# Fitting a nanobody to the helical face of VapC

This site on the ribonuclease VapC poses a problem of mixed chemistry. Its helices present nonpolar side chains, with acidic residues on one side and a lysine on the other, so a binder must cover a greasy surface while accommodating both kinds of charge. Our binder is a nanobody (VHH) of 122 residues.

Target sequence: MVRALFDTNILIDYLSGILQAKKELAHYEYRAISTITWMEVMVGAQPDDEAAIRGWLASFDVLELDSQIADRAVAIRRTKKLRLPDAIVRATAQVHSLLLVSRNTKDFSADEPGIRVPYKV

Starting nanobody: QVQLQESGGGSVQPGGSLTLSCAASGYVPYILVTGWFRQAPGKENEGVAAIVSYRGITTYADSVKGRFTISRDNAKDTVYLRMNSLKPEDTAIYYCASRGLDDKDDGPYNYWGQGTQVTVSS

Predicted complex (target, then binder):
């Protein structure tokens, strides 16, 4: 049973009605997001939509940024030149031993262990 | 169960304008996307325009870009399609359709209206 952490773009795709995102999310019994992803999704929510989106996000395990993740994110930022939010997402997946699911091929290579790029839109 | 009802169809001369409405009623879950589709006689159903509730993103078929505008009422129960500079090629039955949050259906759209006729002729 594969345990996954989803990057923001997968969640936004789902909220945009993209079927490939629905199918990808349905593959996993355990689904996590970082607090970065939670915040990025909520920033895009309009006031009238906030309650529904907040309720949907509660179905994910929202993993907090702790000192272990922060240390790992710093190391990632220094070596891979990722923007800090992306480094935190990657670090969260690494620290928790989760498969990182993302469409961000610019910053996350499908060739790297622990990264899955499930579809193109 | 959501029920969708189109209105605003009719006959208009080329170059004219119409605004279609898609009103949702019944138990209305959070709607992720609402789209307008059309089917002309002897042709396949084609997507015309869509609006995503999240961030309000809109998309359009190439054949209607610059002429049609999709929008959503702040109450979120009604979606509009403003059609300007209408051409005979726009003649079709227009349908609205929507997809709700966390619905279990496999299709891209769960709820469909019954359709409203738009006729553009001299």
């Amino acid at each position: 049973m594969v345990r996954a952490l989803f990057d923001t773009n997968i969640l936004i795709d789902y909220l945009s009605g993209i079927l490939q995102a629905k199918k990808e999310l349905a593959h996993y019994e355990y689904r996590a997001i970082s607090t970065i992803t939670w915040m990025e999704v909520m920033v895009g929510a309009q006031p009238d939509d906030e309650a529904a989106i907040r309720g949907w996000l509660a179905s994910f395990d929202v993993l907090e940024l702790d000192s272990q993740i922060a240390d790992r994110a710093v190391a990632i930022r220094r070596t891979k030149k990722l923007r800090l939010p992306d480094a935190i997402v990657r670090a969260t997946a690494q620290v928790h031993s989760l498969l990182l699911v993302s469409r961000n091929t610019k910053d996350f290579s499908a060739d790297e262990p622990g990264i899955r790029v499930p579809y193109k839109v | 169960q959501v029920q969708l009802q189109e209105s605003g169809g009719g006959s208009v001369q080329p170059g004219g304008s119409l605004t279609l409405s898609c009103a949702a009623s019944g138990y209305v879950p959070y709607i992720l996307v609402t789209g307008w589709f059309r089917q002309a006689p002897g042709k396949e159903n084609e997507g015309v325009a869509a609006i995503v509730s999240y961030r309000g993103i809109t998309t359009y078929a190439d054949s209607v870009k610059g002429r049609f505008t999709i929008s959503r009422d702040n109450a979120k129960d009604t979606v509009y399609l403003r059609m300007n500079s209408l051409k005979p090629e726009d003649t079709a039955i227009y349908y609205c359709a929507s997809r709700g949050l966390d619905d279990k259906d496999d299709g891209p759209y769960n709820y469909w209206g019954q359709g409203t006729q738009v006729t553009v002729s001299s």

All structures and changes in binding here are computational predictions, unconfirmed by measurement. Numbering is sequential along each chain and follows no antibody scheme.

Each trial edits the reference, the best design so far, and edits carry forward only when the variant replaces it. Edited residues belong to the binder, and the residues they touch belong to the target.

## The rim and the nonpolar patch

Trial 1 makes Gly56Leu/Asp106Phe. Gly56 in CDR2 grazes Gln46, while Asp106 in CDR3 grazes Leu19 and Lys22. We'd expect binding on par with the reference. Leu56 now packs against Gln46, and Phe106 against Lys22, Lys23 and Ala26, but covering this largely polar rim apparently earns little.

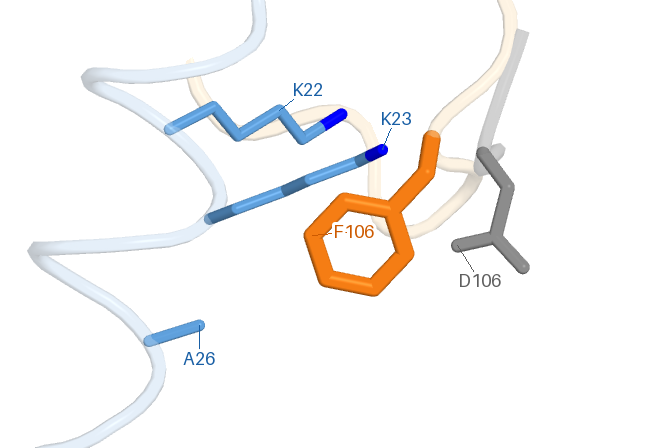
Asp106Phe beside target Lys22, Lys23 and Ala26, with the old side chain gray, the new one orange and target residues blue. These views use one predicted model apiece and draw its polar contacts as dashes; the description keeps to bonds found in a majority of the models.

Trial 2 makes Tyr54Ile/Arg55Asp in CDR2. Tyr54 nestles among Ile12, Leu15, Val41, Gly44, Ala45 and Ile53, hydrogen-bonding to the Val41 backbone; Arg55 rests on Gly44. The pair is predicted to hurt binding badly. No reliable pose emerges, so we can only speculate that isoleucine underfills the pocket or that aspartate dislikes the nearby acids.

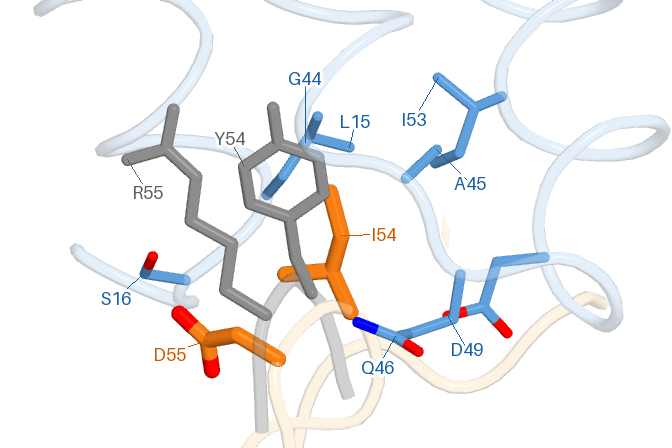
Tyr54Ile/Arg55Asp with target Leu15, Gly44, Asp49 and Ile53.

Trial 3 makes Leu101Pro/Pro108Leu in CDR3. Leu101 lies against Tyr14, Ala52 and Trp56, and Pro108 skims Leu19. Modelled binding is weaker. Pro101 only brushes Tyr14, and Leu108 brushes Gly17. Binder Tyr30, Asp102 and Asp105 lose hydrogen bonds, suggesting that moving the proline disturbs the loop as well as its packing.

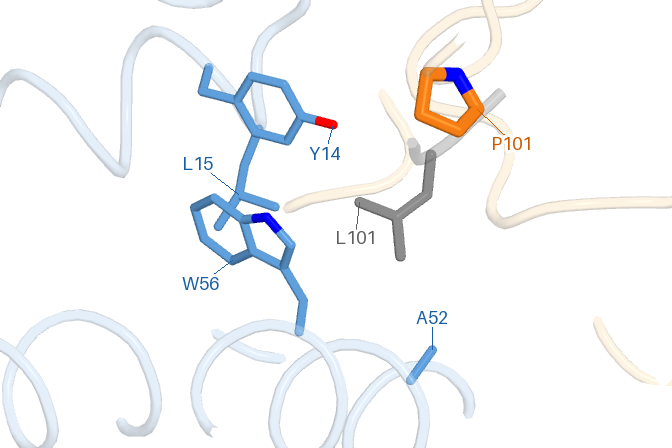
Leu101Pro with target Tyr14, Leu15, Ala52 and Trp56.

Trial 4 makes Ser53Gly/Gly107Tyr. Ser53 in CDR2 lightly touches Gln46 and Asp49, as Gly107 in CDR3 does Leu19. The prediction is that this hurts binding. Gly53 still skims Asp49 and Tyr107 just reaches Lys22; such faint contacts do not explain the loss.

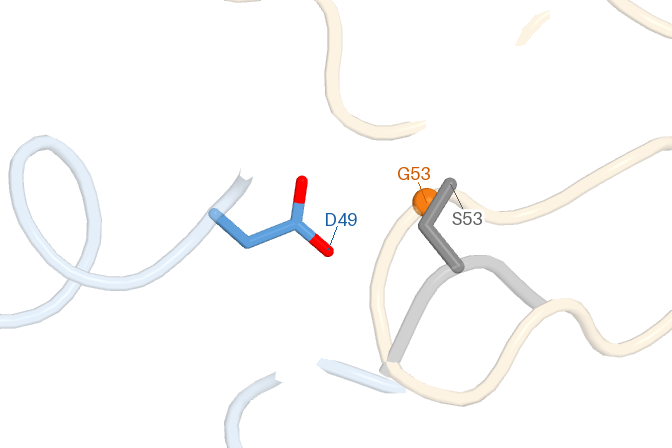
Ser53Gly beside target Asp49.

## CDR3, CDR1 and the charged edges

Trial 5 makes Arg99Ile/Lys104Glu in CDR3. Arg99 packs against Gly17 with its positive charge near Lys22, which Lys104 also grazes. This variant is predicted to bind better and becomes the reference. Ile99 keeps the Gly17 contact, and Glu104 stays at the fringe of Lys22. Relief of charge repulsion is the likely reason, though neither edit is isolated.

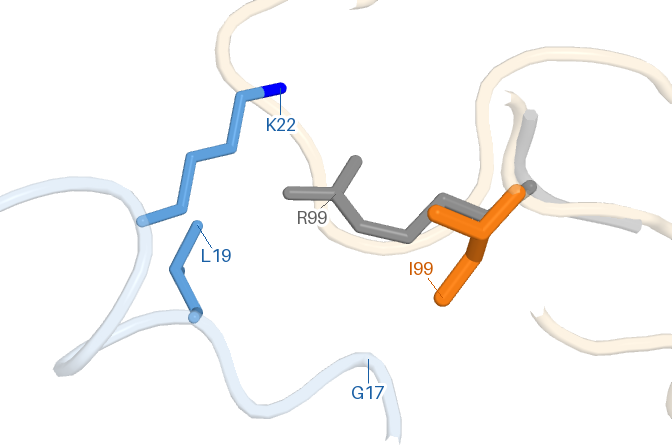
Arg99Ile with target Gly17, Leu19 and Lys22.

Trial 6 makes Tyr30Phe/Asp103Ser. Binder Tyr30 in CDR1 packs against Asp49 and Ala52 and hydrogen-bonds to Asp49; Asp103 makes a backbone hydrogen bond to Lys22. Computed binding is preserved. Phe30 keeps the packing without the hydrogen bond, while Ser103 keeps the backbone bond and adds another to Lys22. The changes may be minor, or may offset each other.

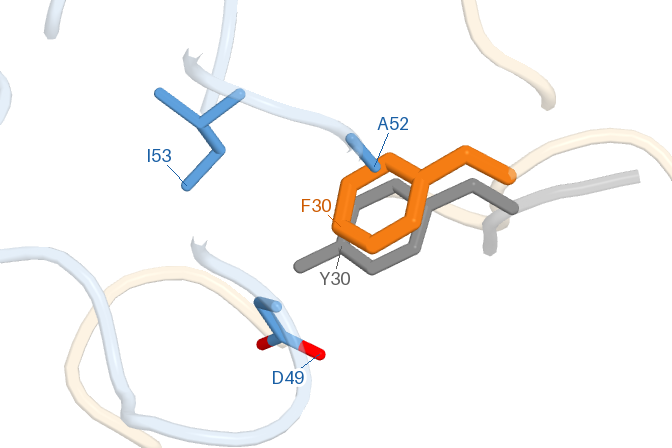
Tyr30Phe with target Asp49, Ala52 and Ile53.

Trial 7 makes Tyr30Phe/Gly107Glu. Binder Tyr30 has the contacts just described, and Gly107 now skims Lys22. We'd expect about the same binding as the reference. Phe30 again packs against Asp49 and Ala52, and Glu107 only brushes Lys22. Together, these two trials suggest that the tyrosine's hydroxyl is dispensable.

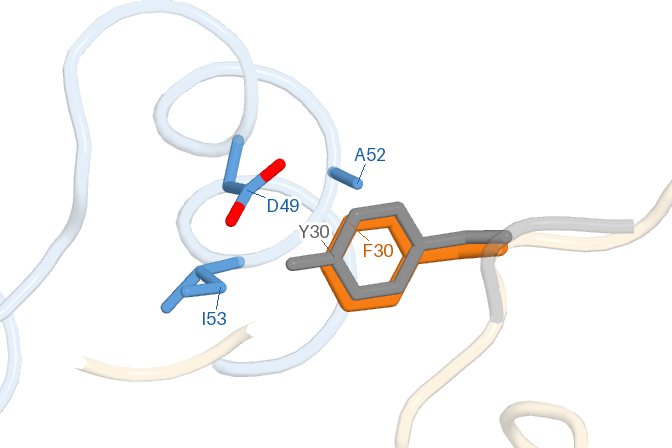
Tyr30Phe, seen again with target Asp49, Ala52 and Ile53.

Trial 8 makes Gly100Ile/Gly107Glu in CDR3. Gly100 has no lasting target contact, and Gly107 skims Lys22. The pair is predicted to help binding, and the variant becomes the reference. Ile100 grazes Tyr14 and Glu107 grazes Lys22, too little to explain the gain. Replacing glycines may steady the loop. Trial 7 points toward Ile100, but that edit is never tested alone.

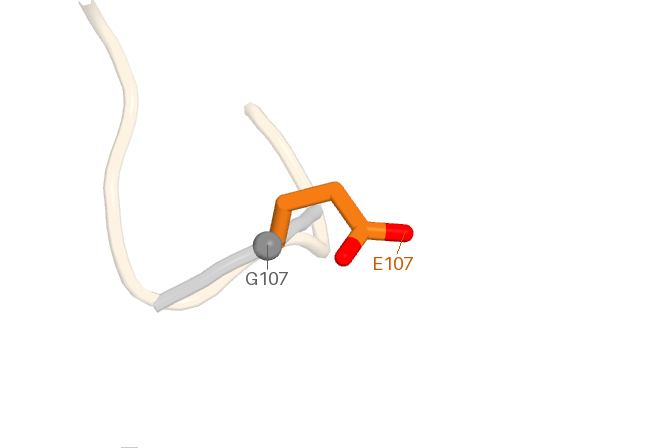
Gly107Glu, with no target residue near enough to draw.

## The nonpolar face and its neighbors

Trial 9 makes Tyr54Met/Pro108Ser. Tyr54 occupies its pocket, and Pro108 skims Leu19. Modelled binding is much weaker. Met54 reaches Leu15, Gly44 and Ile53 but misses Ile12, Val41 and Ala45, and Ser108 brushes Gly17 and Leu19. Despite small gains elsewhere, a flexible chain probably cannot stand in for the ring and its hydrogen bond.

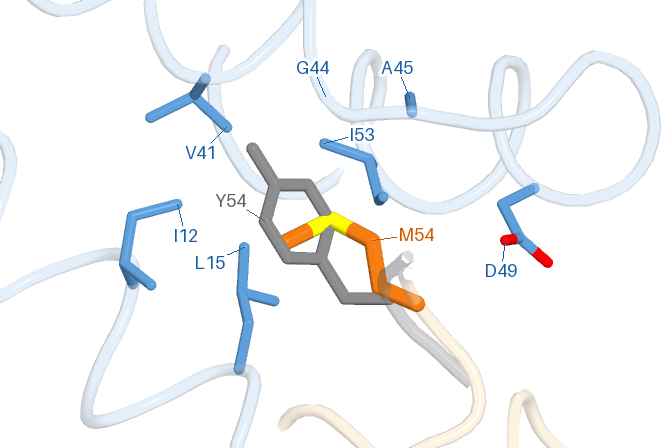
Tyr54Met among target Ile12, Leu15, Val41, Gly44, Ala45 and Ile53.

Trial 10 makes Ile100Leu/Leu101Trp. Ile100 grazes Tyr14, while Leu101 packs against Tyr14 and Trp56. The prediction is a loss of binding. Leu100 makes no lasting contact, and Trp101 adds Leu15 to the old partners. Binder Lys76 gains a salt bridge to target Asp49, but binder Asp103 loses its bridge to target Lys22. Either edit may displace the loop.

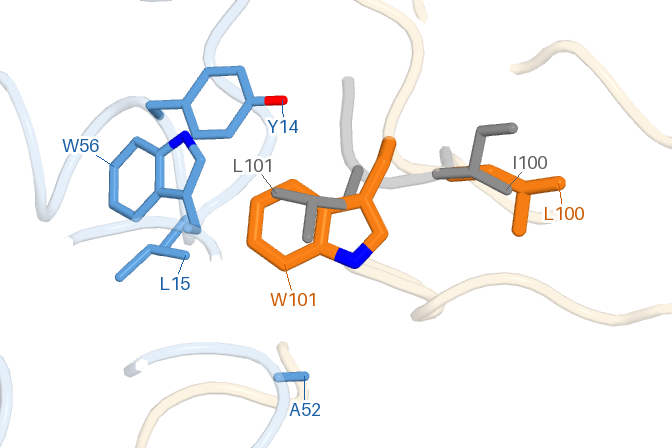
Ile100Leu/Leu101Trp with target Tyr14, Leu15, Ala52 and Trp56.

Trial 11 makes Leu32Phe/Ser53Lys. Leu32 in CDR1 rests on Tyr14 and Leu15, and Ser53 skims Gln46 and Asp49. This variant is predicted to bind far worse. Phe32 keeps only Leu15, while Lys53 packs against Asp49 and forms a salt bridge with Asp48. Binder Leu101 loses target Trp56, and binder Asp102 its hydrogen bond to target Tyr14. The added bulk may unseat CDR3, outweighing the new ion pair.

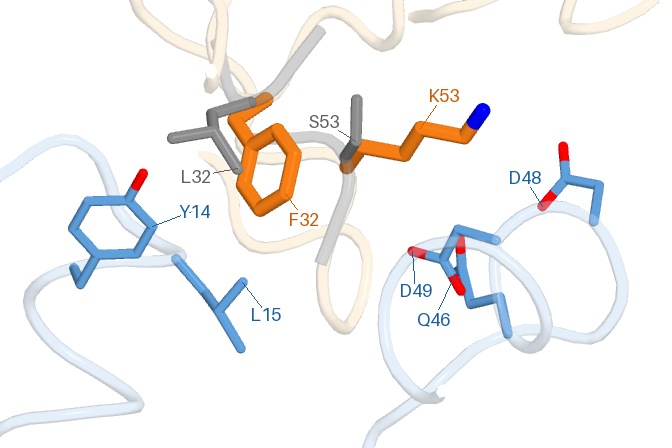
Leu32Phe/Ser53Lys with target Tyr14, Leu15, Asp48 and Asp49.

Trial 12 makes Ile99Arg/Glu104Lys, restoring the starting residues. Ile99 rests on Gly17, and Glu104 grazes Lys22. Computed binding is diminished. Arg99 packs against Gly17 and Leu19, but its charge again sits near Lys22, which Lys104 brushes. Although binder Asp106 gains a salt bridge to that lysine, the result supports the repulsion inferred in trial 5.

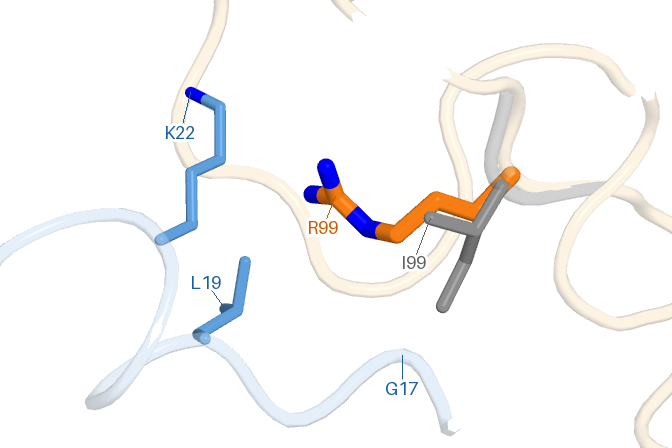
Ile99Arg with target Gly17, Leu19 and Lys22.

Trial 13 makes Tyr54Arg/Leu101Ile. Tyr54 fills its pocket, and Leu101 lies against Tyr14 and Trp56. We'd expect far weaker binding than the reference. The pose shifts, with Arg54 packing only on Leu15 and hydrogen-bonding to the Gly44 backbone. Ile101 leaves Tyr14 for Ala52 and Ile53 while keeping Trp56. A charged group probably suits the nonpolar pocket poorly.

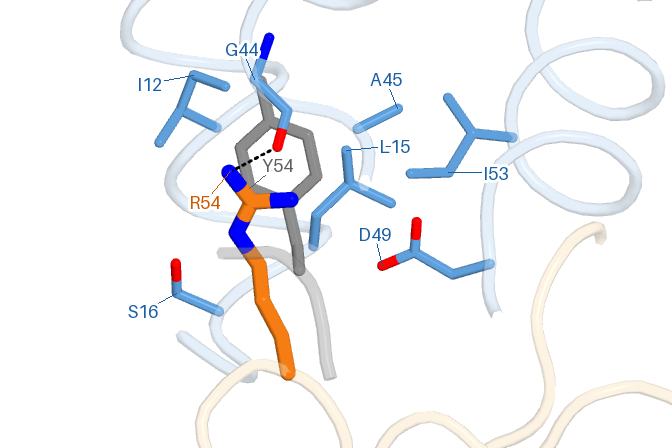
Tyr54Arg with target Ile12, Leu15, Gly44 and Ile53.

Trial 14 makes Ile100Leu/Leu101Pro. Ile100 skims Tyr14, and Leu101 packs against Tyr14 and Trp56. The pair is predicted to hurt binding. Leu100 loses touch, Pro101 merely grazes Tyr14, and binder Tyr30 drops its hydrogen bond to target Asp49. As in trial 3, proline seems too short to span the aromatic pair.

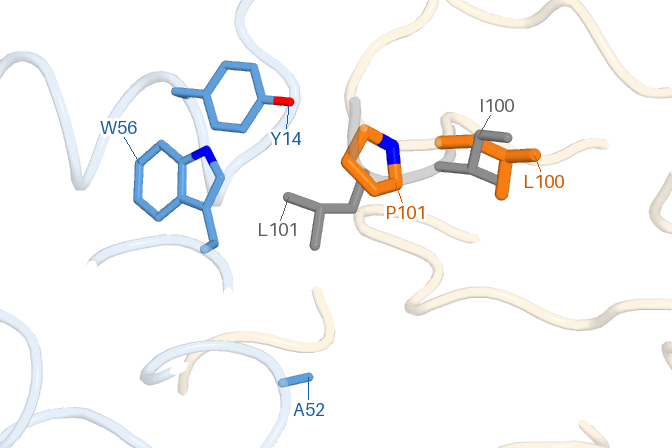
Ile100Leu/Leu101Pro with target Tyr14, Ala52 and Trp56.

## The far end of CDR3 and the CDR2 loop

Trial 15 makes Glu104Lys/Asn110Thr. Both original residues lightly touch Lys22. Modelled binding is much weaker. Thr110 still skims Lys22, but Lys104 now lies near the like charge of target Arg31, with which binder Asp102 forms a salt bridge. Binder Tyr54 loses Val41 and Ala45, along with its hydrogen bond. A rearranged CDR3 may be loosening the pocket contacts from a distance.

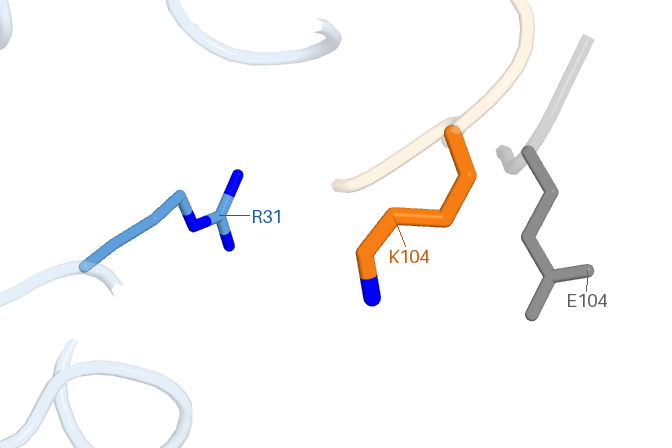
Glu104Lys near target Arg31, with the old binder laid onto the new pose.

Trial 16 makes Val52Tyr/Ser53Gly in CDR2. Val52 packs against Ser16, and Ser53 grazes Gln46 and Asp49. The prediction is a large loss of binding. Both replacements keep those partners, and binder Asp103 loses its salt bridge to target Lys22, which hardly explains so large a drop. Ser53Gly also appears in trial 4, so loop shape may matter.

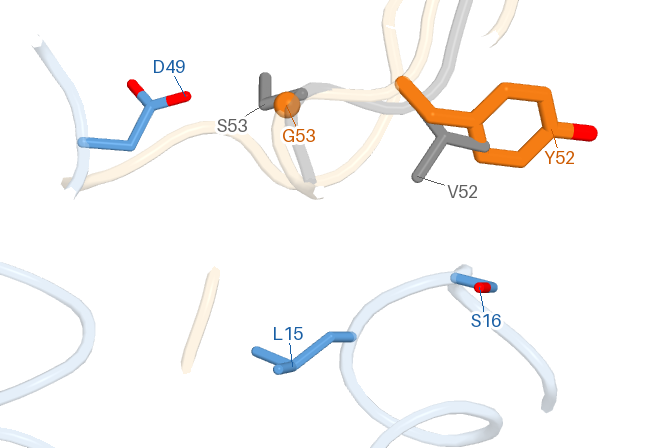
Val52Tyr/Ser53Gly with target Leu15, Ser16 and Asp49.

Trial 17 makes Val52Tyr/Tyr54Asp. Val52 rests on Ser16, and Tyr54 sits in its pocket. This variant is predicted to bind far worse. Its pose is too uncertain to read contacts from, but a short carboxylate would suit a nonpolar pocket poorly, and Tyr52 may add crowding.

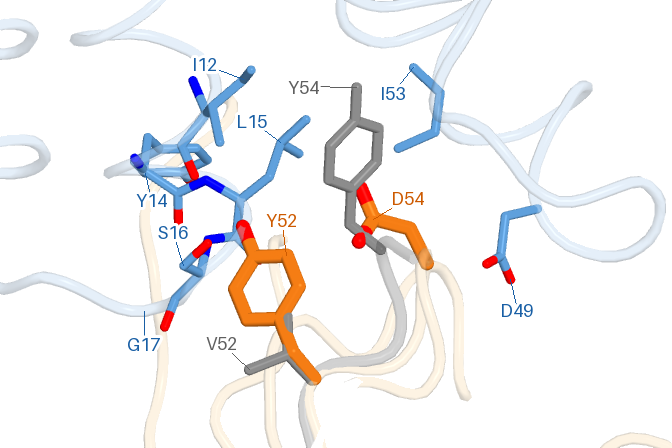
Val52Tyr/Tyr54Asp laid onto the earlier design's pose, with target Ile12, Leu15, Ser16 and Ile53.

Trial 18 makes Tyr54Leu/Leu101Met. Tyr54 holds its pocket contacts, and Leu101 spans Tyr14 and Trp56. Computed binding is diminished, though less than with the other replacements of Tyr54. Leu54 retains Leu15, Gly44 and Ala45 without the hydrogen bond, and Met101 retains only Trp56. Being nonpolar is apparently not enough without the matching shape.

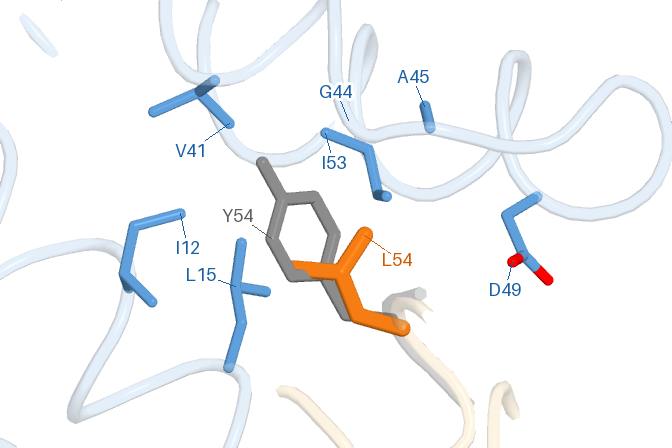
Tyr54Leu among target Ile12, Leu15, Val41, Gly44, Ala45 and Ile53.

## The interface as a whole

The best design is the reference from trial 8, carrying Arg99Ile/Gly100Ile/Lys104Glu/Gly107Glu. It is predicted to bind far better than the start, with a confidently modelled interface. The framework also takes part, as binder Arg72 forms a salt bridge with target Asp49 and binder Asn74 packs against target Asp48.

Final nanobody: QVQLQESGGGSVQPGGSLTLSCAASGYVPYILVTGWFRQAPGKENEGVAAIVSYRGITTYADSVKGRFTISRDNAKDTVYLRMNSLKPEDTAIYYCASIILDDEDDEPYNYWGQGTQVTVSS

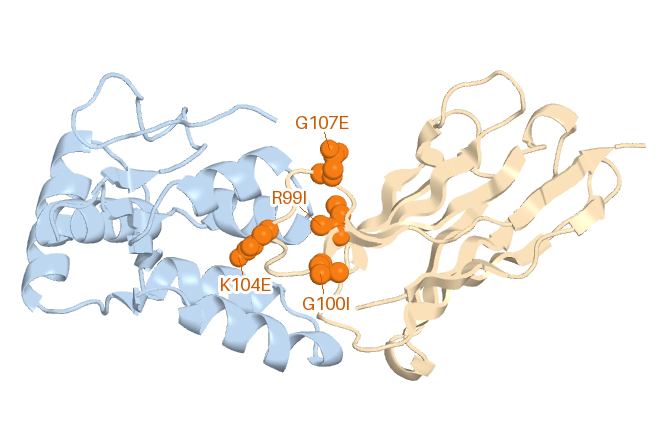
The final complex, with the target pale blue, the binder pale orange and side chains that differ from the start as orange spheres.

Although the edits all come in pairs, the predictions consistently favor tyrosine at binder position 54, filling the nonpolar pocket and hydrogen-bonding to the target's Val41 backbone. They favor leucines at 32 and 101 against target Tyr14, Leu15 and Trp56, with compact Val52 and Ser53 in CDR2. At binder position 30, either tyrosine or phenylalanine serves.

Near target Lys22, they favor a neutral or acidic CDR3, with isoleucines at 99 and 100, glutamates at 104 and 107, and backbone hydrogen bonds to target Tyr14 and Lys22. They argue against positive charge on that loop, charged or smaller residues at 54, proline at 101, glycine at 53, and extra bulk at 32, 52 or 101.